User: A tryptophan sits in a loop at my site on a bacterial cysteine methyltransferase, near a helix bearing two leucines and an aspartate. My starting point is an 80-residue minibinder.

Target: MPVSEKQYQERVYEIVRKIPEGKVMTYGQIAEILGQGYTPRTVGYVMNASNTDDVPWQRVINAKGGCSTAKITMIVDLQQNLLEDEGIEFNESGYCDLDVYRWYPEGYEEEDDEQPTLFGS

Starting binder: MTAEEERNERIRKMLRHFLETAYKQAQALAASSDPGERRELENLIDFVARQMRPWMEKNDPIPEIRAWGMAELEAILAMQ

The two are predicted to dock like this:
């Protein structure tokens, strides 16, 4: 069934709103949770189109643990500053340690070596 | 340093990041004659302001810091 553009975007926002302060998710992680019709790229476009004050857009980052919002490179520093204020540490290359800061929604938790995670990155 | 002083320093530092980001966009806007680029820069300045105001509300700065942050933001927005 086709979904409206508004429903498409809102499904992404519902996940993002739940990301706790000091934690992040990747675009691919969100796309995998939502499934059909979502890719890391389309999740990125949804985040770029975000105009709502209640969506913590800064908490969505790339698979390397770096800030690369599609809005533009000029606000990438702001995204990193916001995450640093939340307590996330970034190395000199601009990457945080996803093993430490990646958040898994309930029911999507990583399980070492016994079950594949739903997340590819 | 007291916990309150540490909190105020954290808030002031973050507000400076917002303001510096918005100011950089405003400087780029002042230097641009391309209508498409100008519109994008205006949208980015507006975006930063709309992120800063709720962040400030959530963090509830003391009156001096709130007034300073808002005055600086208004000055940047007036550059448009």

How do they meet?

Advisor: Every structure and outcome here is a model's prediction, plausible but unverified by measurement. Binder helix 1 lies against the target's Met74, Leu78, Asn81, Leu82 and Asp85. Helix 2 reaches target loop residues including Asp53 and that tryptophan, Trp57. The best design so far serves as the reference for each edit.

User: Binder Pro54, in helix 2, rests against target Asp53. Is P54L likely to reinforce the interaction?

Advisor: Yes, it is predicted to, and this design becomes the reference. Leu54 still meets Asp53, and binder Arg50 gains a salt bridge to that aspartate. Removing a proline may make the helix more regular and position the arginine better.

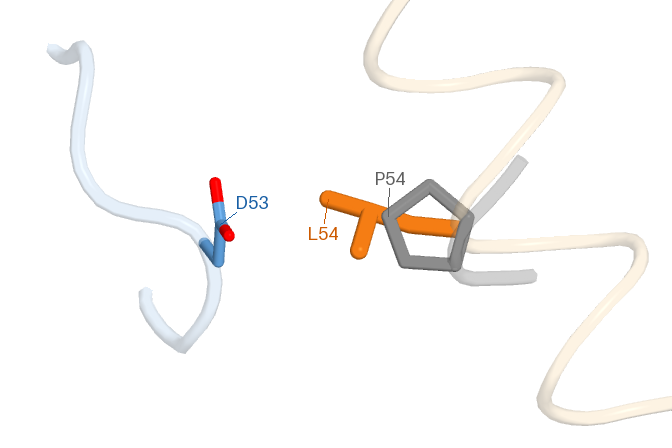
P54L beside target Asp53, with the old side chain gray, the new one orange and the target's residues blue. Throughout, dashed lines are the polar contacts of just the one model drawn; a bond that most other predictions lack is treated as absent in the text.

User: Binder Met14 contacts target Asn81, Leu82 and Asp85, while binder Phe47 leans on target Trp57. Would ordering M14V with F47N give me a better binder?

Advisor: No, a far worse one is predicted. The binder has no reliable placement. Shrinking a hydrophobic side chain on each helix probably removes too much packing, though neither edit can be singled out.

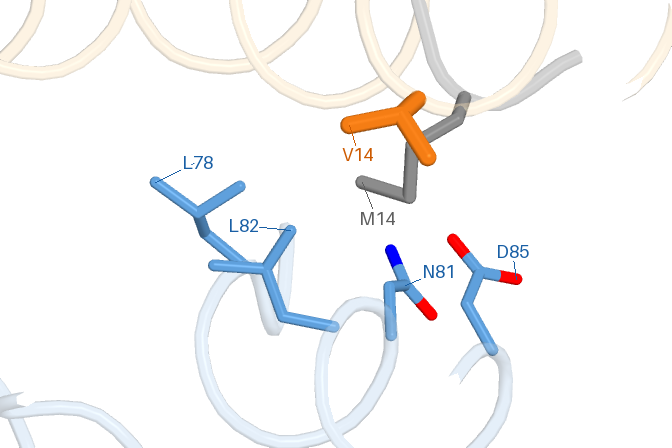
M14V with target Leu78, Asn81, Leu82 and Asp85.

User: Rate F47L with R50F, replacing the binder's partners for target Trp57 and Asp53: helps, hurts, or neutral?

Advisor: It hurts badly in the prediction, which settles on no dependable binding geometry. Giving up both a ring beside the tryptophan and a charge beside the aspartate is a plausible cause.

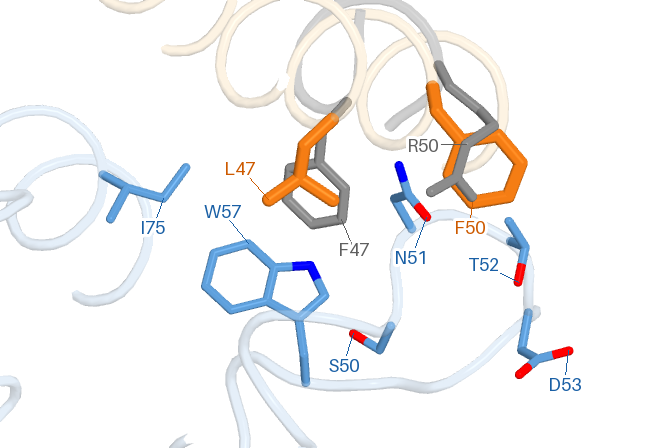
R50F and F47L near target Asn51, Asp53, Trp57 and Ile75.

User: Binder Glu42, in helix 2, makes no lasting target contact. Evaluate the effect of E42R on affinity.

Advisor: No discernible effect is predicted, so the edit is not kept. Arginine finds no steady partner either, which probably explains why the charge reversal is tolerated.

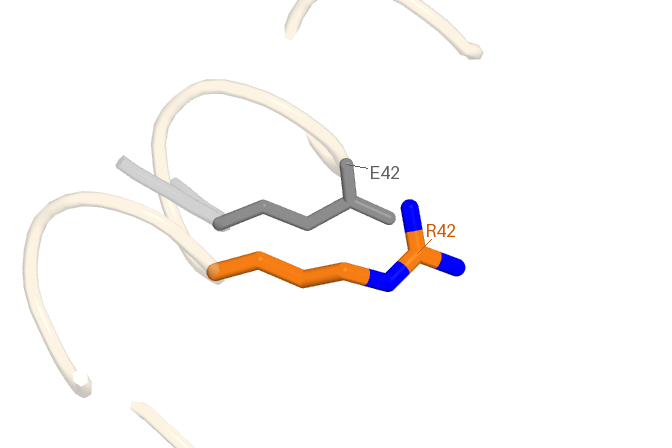
E42R, with no target residue close enough to draw.

User: Binder Arg10 and Arg50 form salt bridges with target Asp85 and Asp53, respectively. Is R10K with R50E likely to reinforce the interaction?

Advisor: No, it is predicted to be severely undermined. Lys10 has no steady contact, and Glu50 only grazes target Asn51. Lysine may lack arginine's reach, and glutamate may be repelled by Asp53, but their shares of the loss are unknown.

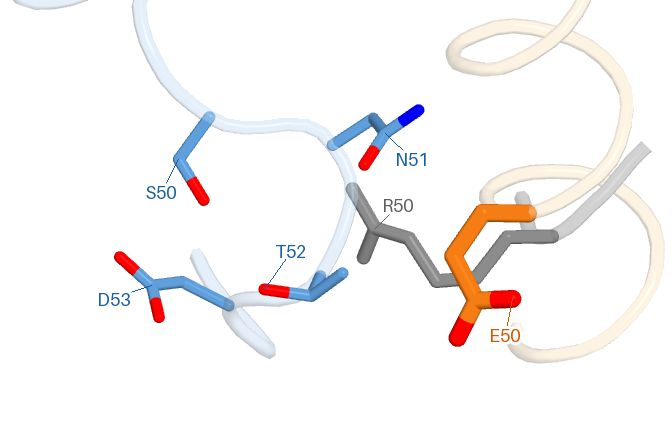
R50E with target Ser50, Asn51, Thr52 and Asp53.

User: Would ordering R50W alone, replacing the arginine paired with target Asp53, give me a better binder?

Advisor: No, expect a much worse one. Trp50 lies against target Asn51 and Thr52, and binder Phe47 picks up target Ile75. That packing apparently cannot make up for the salt bridge.

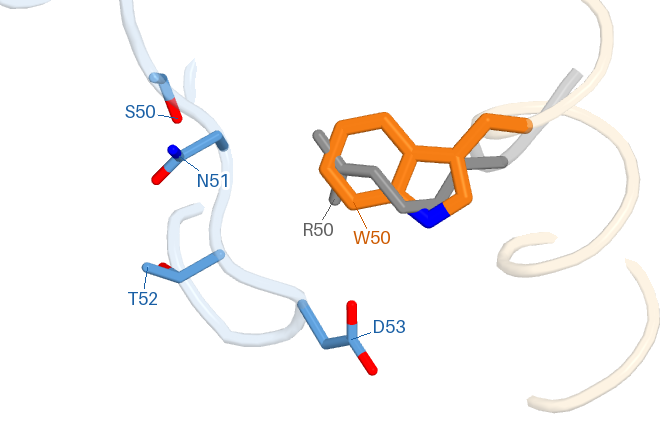
R50W with target Ser50, Asn51, Thr52 and Asp53.

User: Binder Phe18, in helix 1, sits on target Leu78 and Leu82. How do you rate F18M?

Advisor: It hurts predicted binding greatly. Met18 still touches both leucines, while binder Lys24 gains target Met74 and binder Arg50 hydrogen-bonds to the backbone of target Asn51. These contacts don't explain the loss, but a flexible chain may cover the leucines less well than a broad, rigid ring.

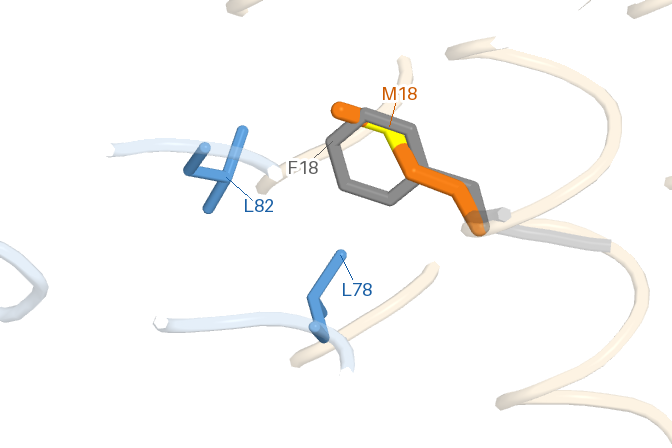
F18M with target Leu78 and Leu82.

User: Evaluate the effect on affinity of F47L alone, at the position touching target Trp57.

Advisor: Predicted affinity decreases. Leu47 loses Trp57 and merely brushes target Ser50, Asn51 and Ile75, although binder Arg50 gains a hydrogen bond to the Asn51 backbone. Leucine is hydrophobic but seems to lack the size or shape to meet the tryptophan.

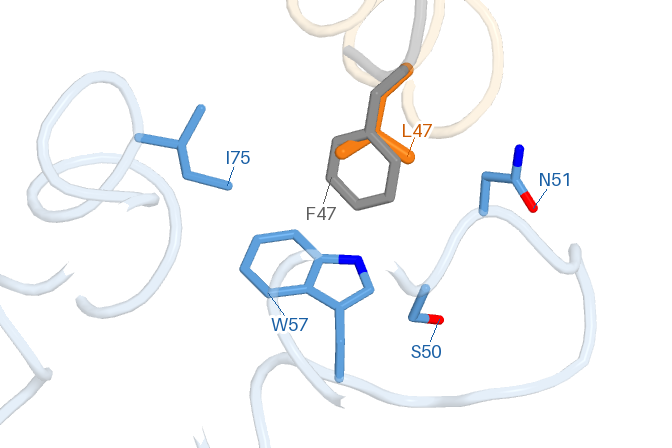
F47L with target Ser50, Asn51, Trp57 and Ile75.

User: Binder Phe18 covers the two target leucines, and binder Ala28 touches target Met74. Are F18E and A28Y together likely to reinforce the interaction?

Advisor: No, the model has it heavily undermined, with no trustworthy arrangement of the complex. Burying a charge against leucines is probably costly, and the bulky tyrosine may contribute.

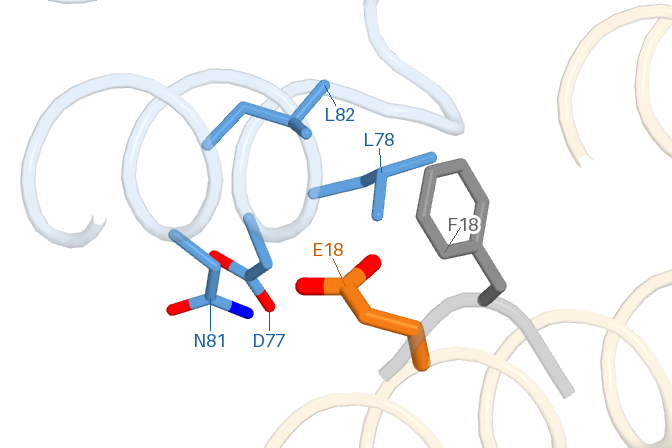
F18E laid onto the reference's pose, with target Asp77, Leu78, Asn81 and Leu82.

User: Binder Arg10 pairs with target Asp85, and binder Glu40 skims target Lys71. Would ordering R10E with E40K get me a better binder?

Advisor: No, a far worse one, by prediction. Neither new residue holds a target contact. Each now has the same charge as its former neighbor, so repulsion may compound the lost salt bridge.

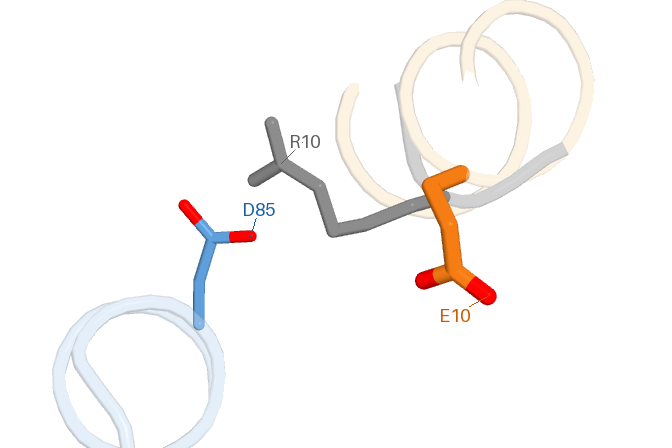
R10E with target Asp85.

User: Binder Leu54 rests on target Asp53. Does L54I help, hurt, or make no difference?

Advisor: It is neutral in the model, so the reference keeps leucine. Ile54 also meets Asp53, and binder Thr21 and Lys24 gain contact with target Met74 without evident benefit. The two similarly sized side chains appear interchangeable here.

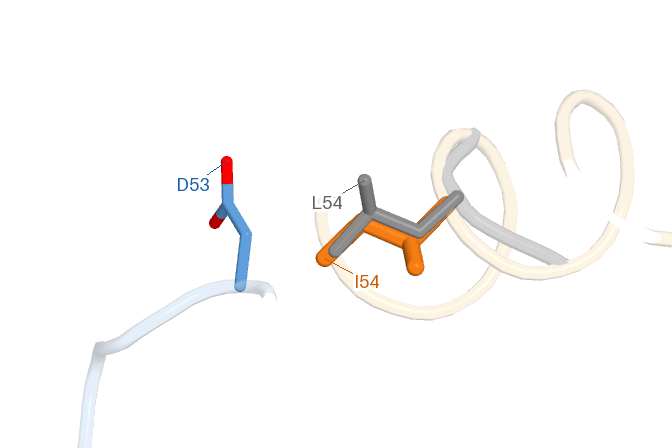
L54I with target Asp53.

User: Binder Phe18 spans target Leu78 and Leu82, and binder Leu41 meets target Met74. Evaluate F18L with L41I for affinity.

Advisor: Computed affinity falls sharply. Leu18 reaches only Leu78, and Ile41 has no stable contact. Poorer coverage of the leucines would fit the F18M result, though this design cannot separate the two edits.

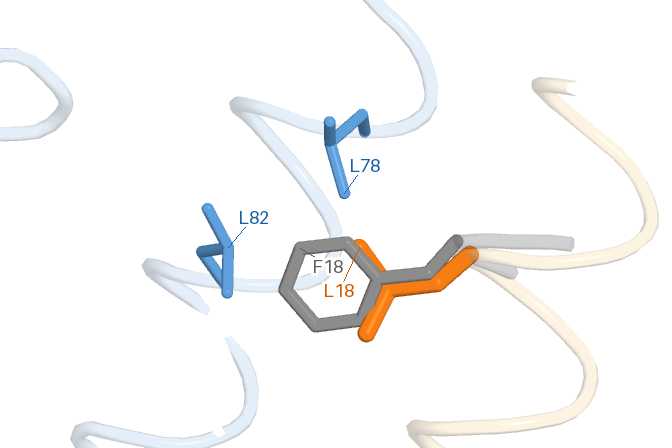
F18L with target Leu78 and Leu82.

User: Binder Glu9 and Arg16, in helix 1, have no steady target partners. Is E9A with R16G likely to reinforce the interaction?

Advisor: Yes, it is predicted to be reinforced, and both edits join P54L in the reference. Neither new residue engages the target, so contacts don't explain the gain. Alanine generally favors a helix and glycine loosens one, but neither edit can be credited alone.

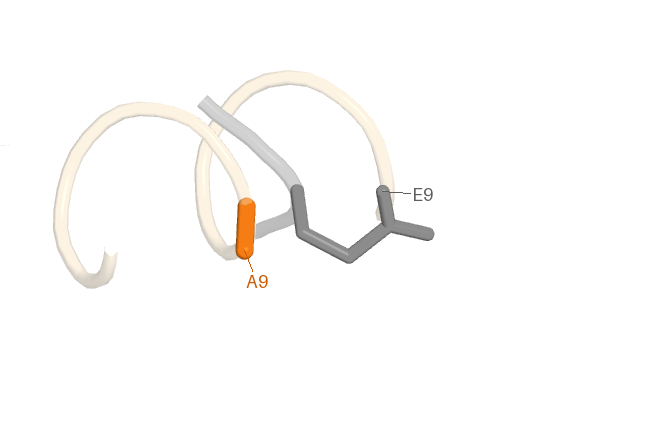
E9A, with no target residue near enough to show.

User: Binder Arg10 bridges to target Asp85, and binder Gln51 both hydrogen-bonds to and packs against target Trp57. Would ordering R10Y with Q51N improve my binder?

Advisor: No, expect a far worse binder. Both replacements touch and hydrogen-bond to the same partners. Binder Phe47 also gains target Ser50, while binder Arg50 and Trp55 add hydrogen bonds to the target's Asn51 backbone and Asp85, respectively. The missing charge at binder position 10 or the shorter amide at 51 may outweigh these additions.

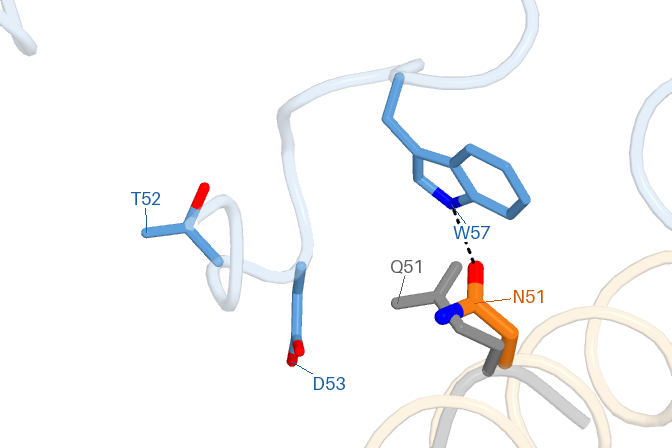
Q51N with target Thr52, Asp53 and Trp57.

User: Rate F18V with L54F, where the old side chains touch the target's leucine pair and Asp53, respectively.

Advisor: It hurts severely in the model, and the binder's position becomes uncertain. Valine is probably too small to span the leucines, and phenylalanine may crowd the loop around Asp53.

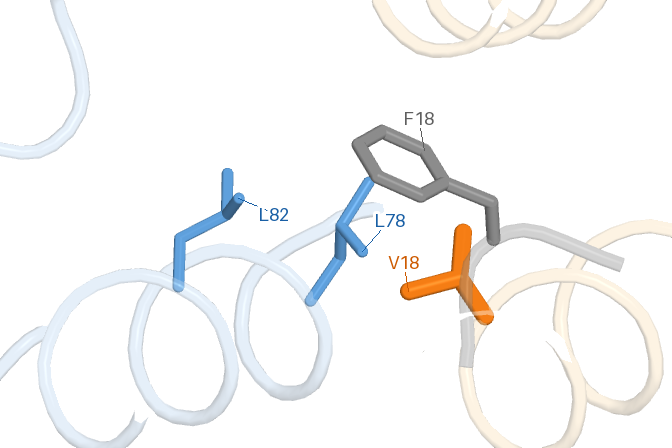
F18V laid onto the reference's pose, with target Leu78 and Leu82.

User: In the current reference, binder Leu41 only grazes target Met74. What does L41S do to affinity?

Advisor: Nothing discernible is predicted, and the edit is not carried forward. Ser41 has no steady contact, and binder Arg50 loses its packing against target Asp53 while keeping the salt bridge. The leucine's marginal contact seems dispensable.

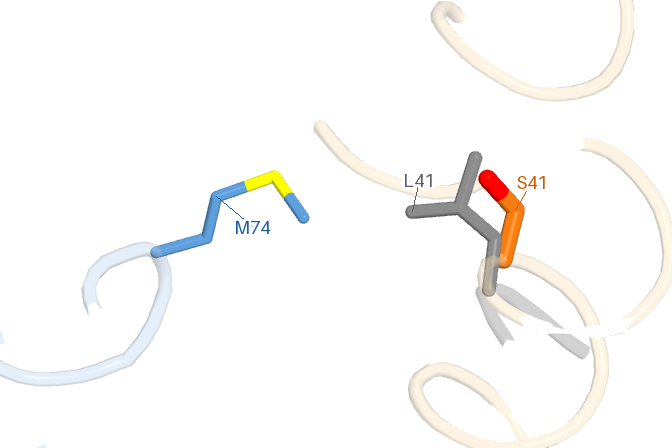
L41S with target Met74.

User: Binder Arg50 pairs with target Asp53, and binder Gln51 hydrogen-bonds to target Trp57. Is R50Q with Q51M likely to reinforce the interaction?

Advisor: No, it is expected to be strongly undermined. Gln50 just brushes target Asn51, and Met51 lies against Trp57 without the hydrogen bond. Losing both polar links together is the likely reason.

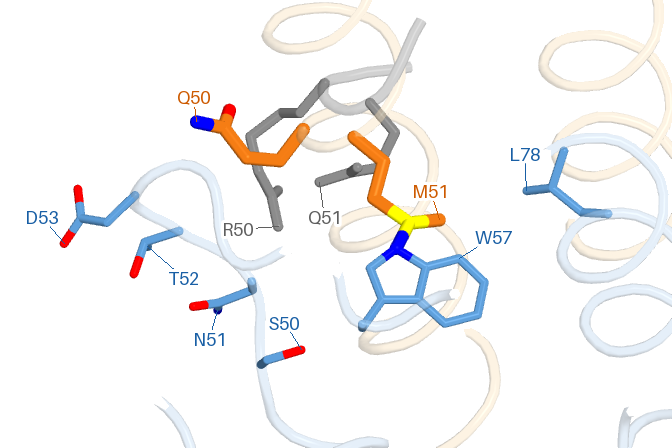
Q51M and R50Q near target Asn51, Asp53, Trp57 and Leu78.

User: Binder Phe47 touches target Trp57, and binder Lys58 sits near the similarly charged target Arg59. Would ordering F47H with K58A give me a better binder?

Advisor: No, the prediction is much worse. His47 keeps the Trp57 contact, Ala58 has no steady partner, and binder Thr21 gains target Ile75. The contacts offer no clear cause. Histidine may be too polar here, or the lysine may be useful despite its neighbor.

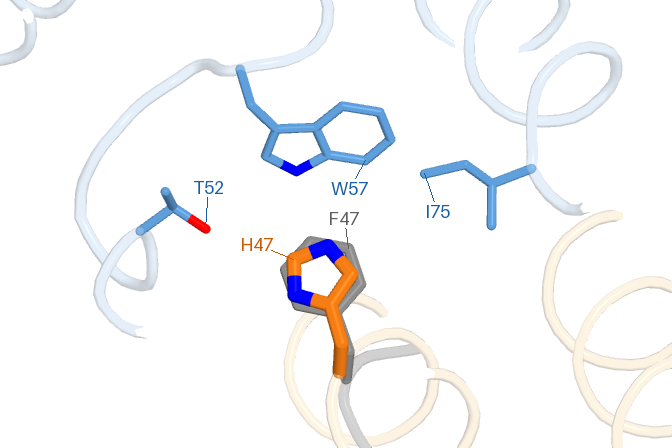
F47H with target Thr52, Trp57 and Ile75.

User: Binder Trp55, in helix 2, lightly touches target Leu82 and Asp85. Rate W55H: helps, hurts, or neutral?

Advisor: It hurts modelled binding greatly. His55 only skims target Gln58. Over on helix 1, binder Arg10 loses its packing and salt bridge with target Asp85, and binder Met14 loses target Asn81. This suggests that the large ring holds those residues in place despite making little target contact itself.

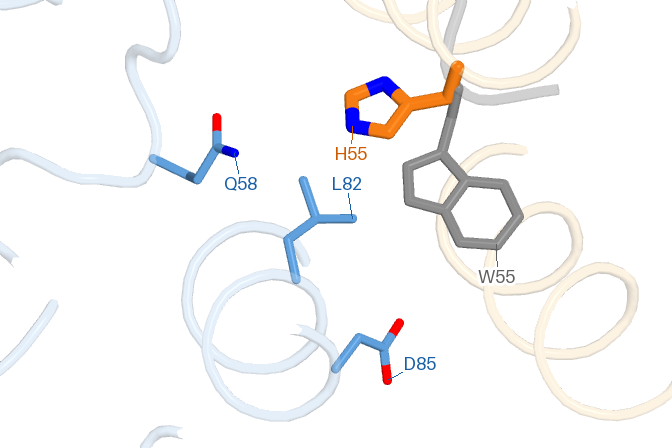
W55H with target Gln58, Leu82 and Asp85.

User: Which design is best overall?

Advisor: The one carrying E9A, R16G and P54L. It is predicted to be far better than the start, with a confidently modelled interface.

Final binder: MTAEEERNARIRKMLGHFLETAYKQAQALAASSDPGERRELENLIDFVARQMRLWMEKNDPIPEIRAWGMAELEAILAMQ

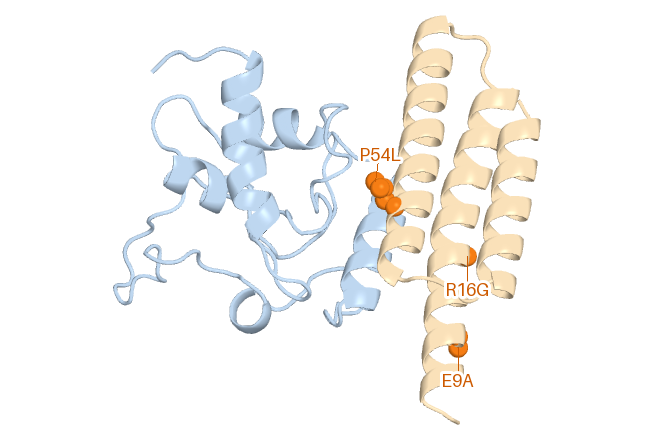
The whole final complex, with the target pale blue, the binder pale orange and the side chains that differ from the start as orange spheres.

User: What does this target want from a binder?

Advisor: The predictions favor a hydrophobic center flanked by arginines that reach the target's aspartates. On binder helix 1, that means aromatic Phe18 over target Leu78 and Leu82, Met14 alongside it, and Arg10 paired with target Asp85. On helix 2, it means Phe47 and a hydrogen-bonding Gln51 against target Trp57, Arg50 paired with target Asp53, leucine or isoleucine at 54, and bulky Trp55 as apparent support.

The case for binder Arg10, Met14 and Gln51 is less certain because they change only alongside other edits. Binder His17, Thr21, Gln25 and Val48 also contact the target but are untested. Binder positions 41 and 42 tolerate serine and arginine, respectively, and Ala9 with Gly16 is favored as a pair for unclear reasons.

The predictions argue against proline at binder position 54, against neutralizing or reversing either interface arginine, and against smaller or more polar replacements for the rings at 18, 47 and 55, even when new contacts appear elsewhere.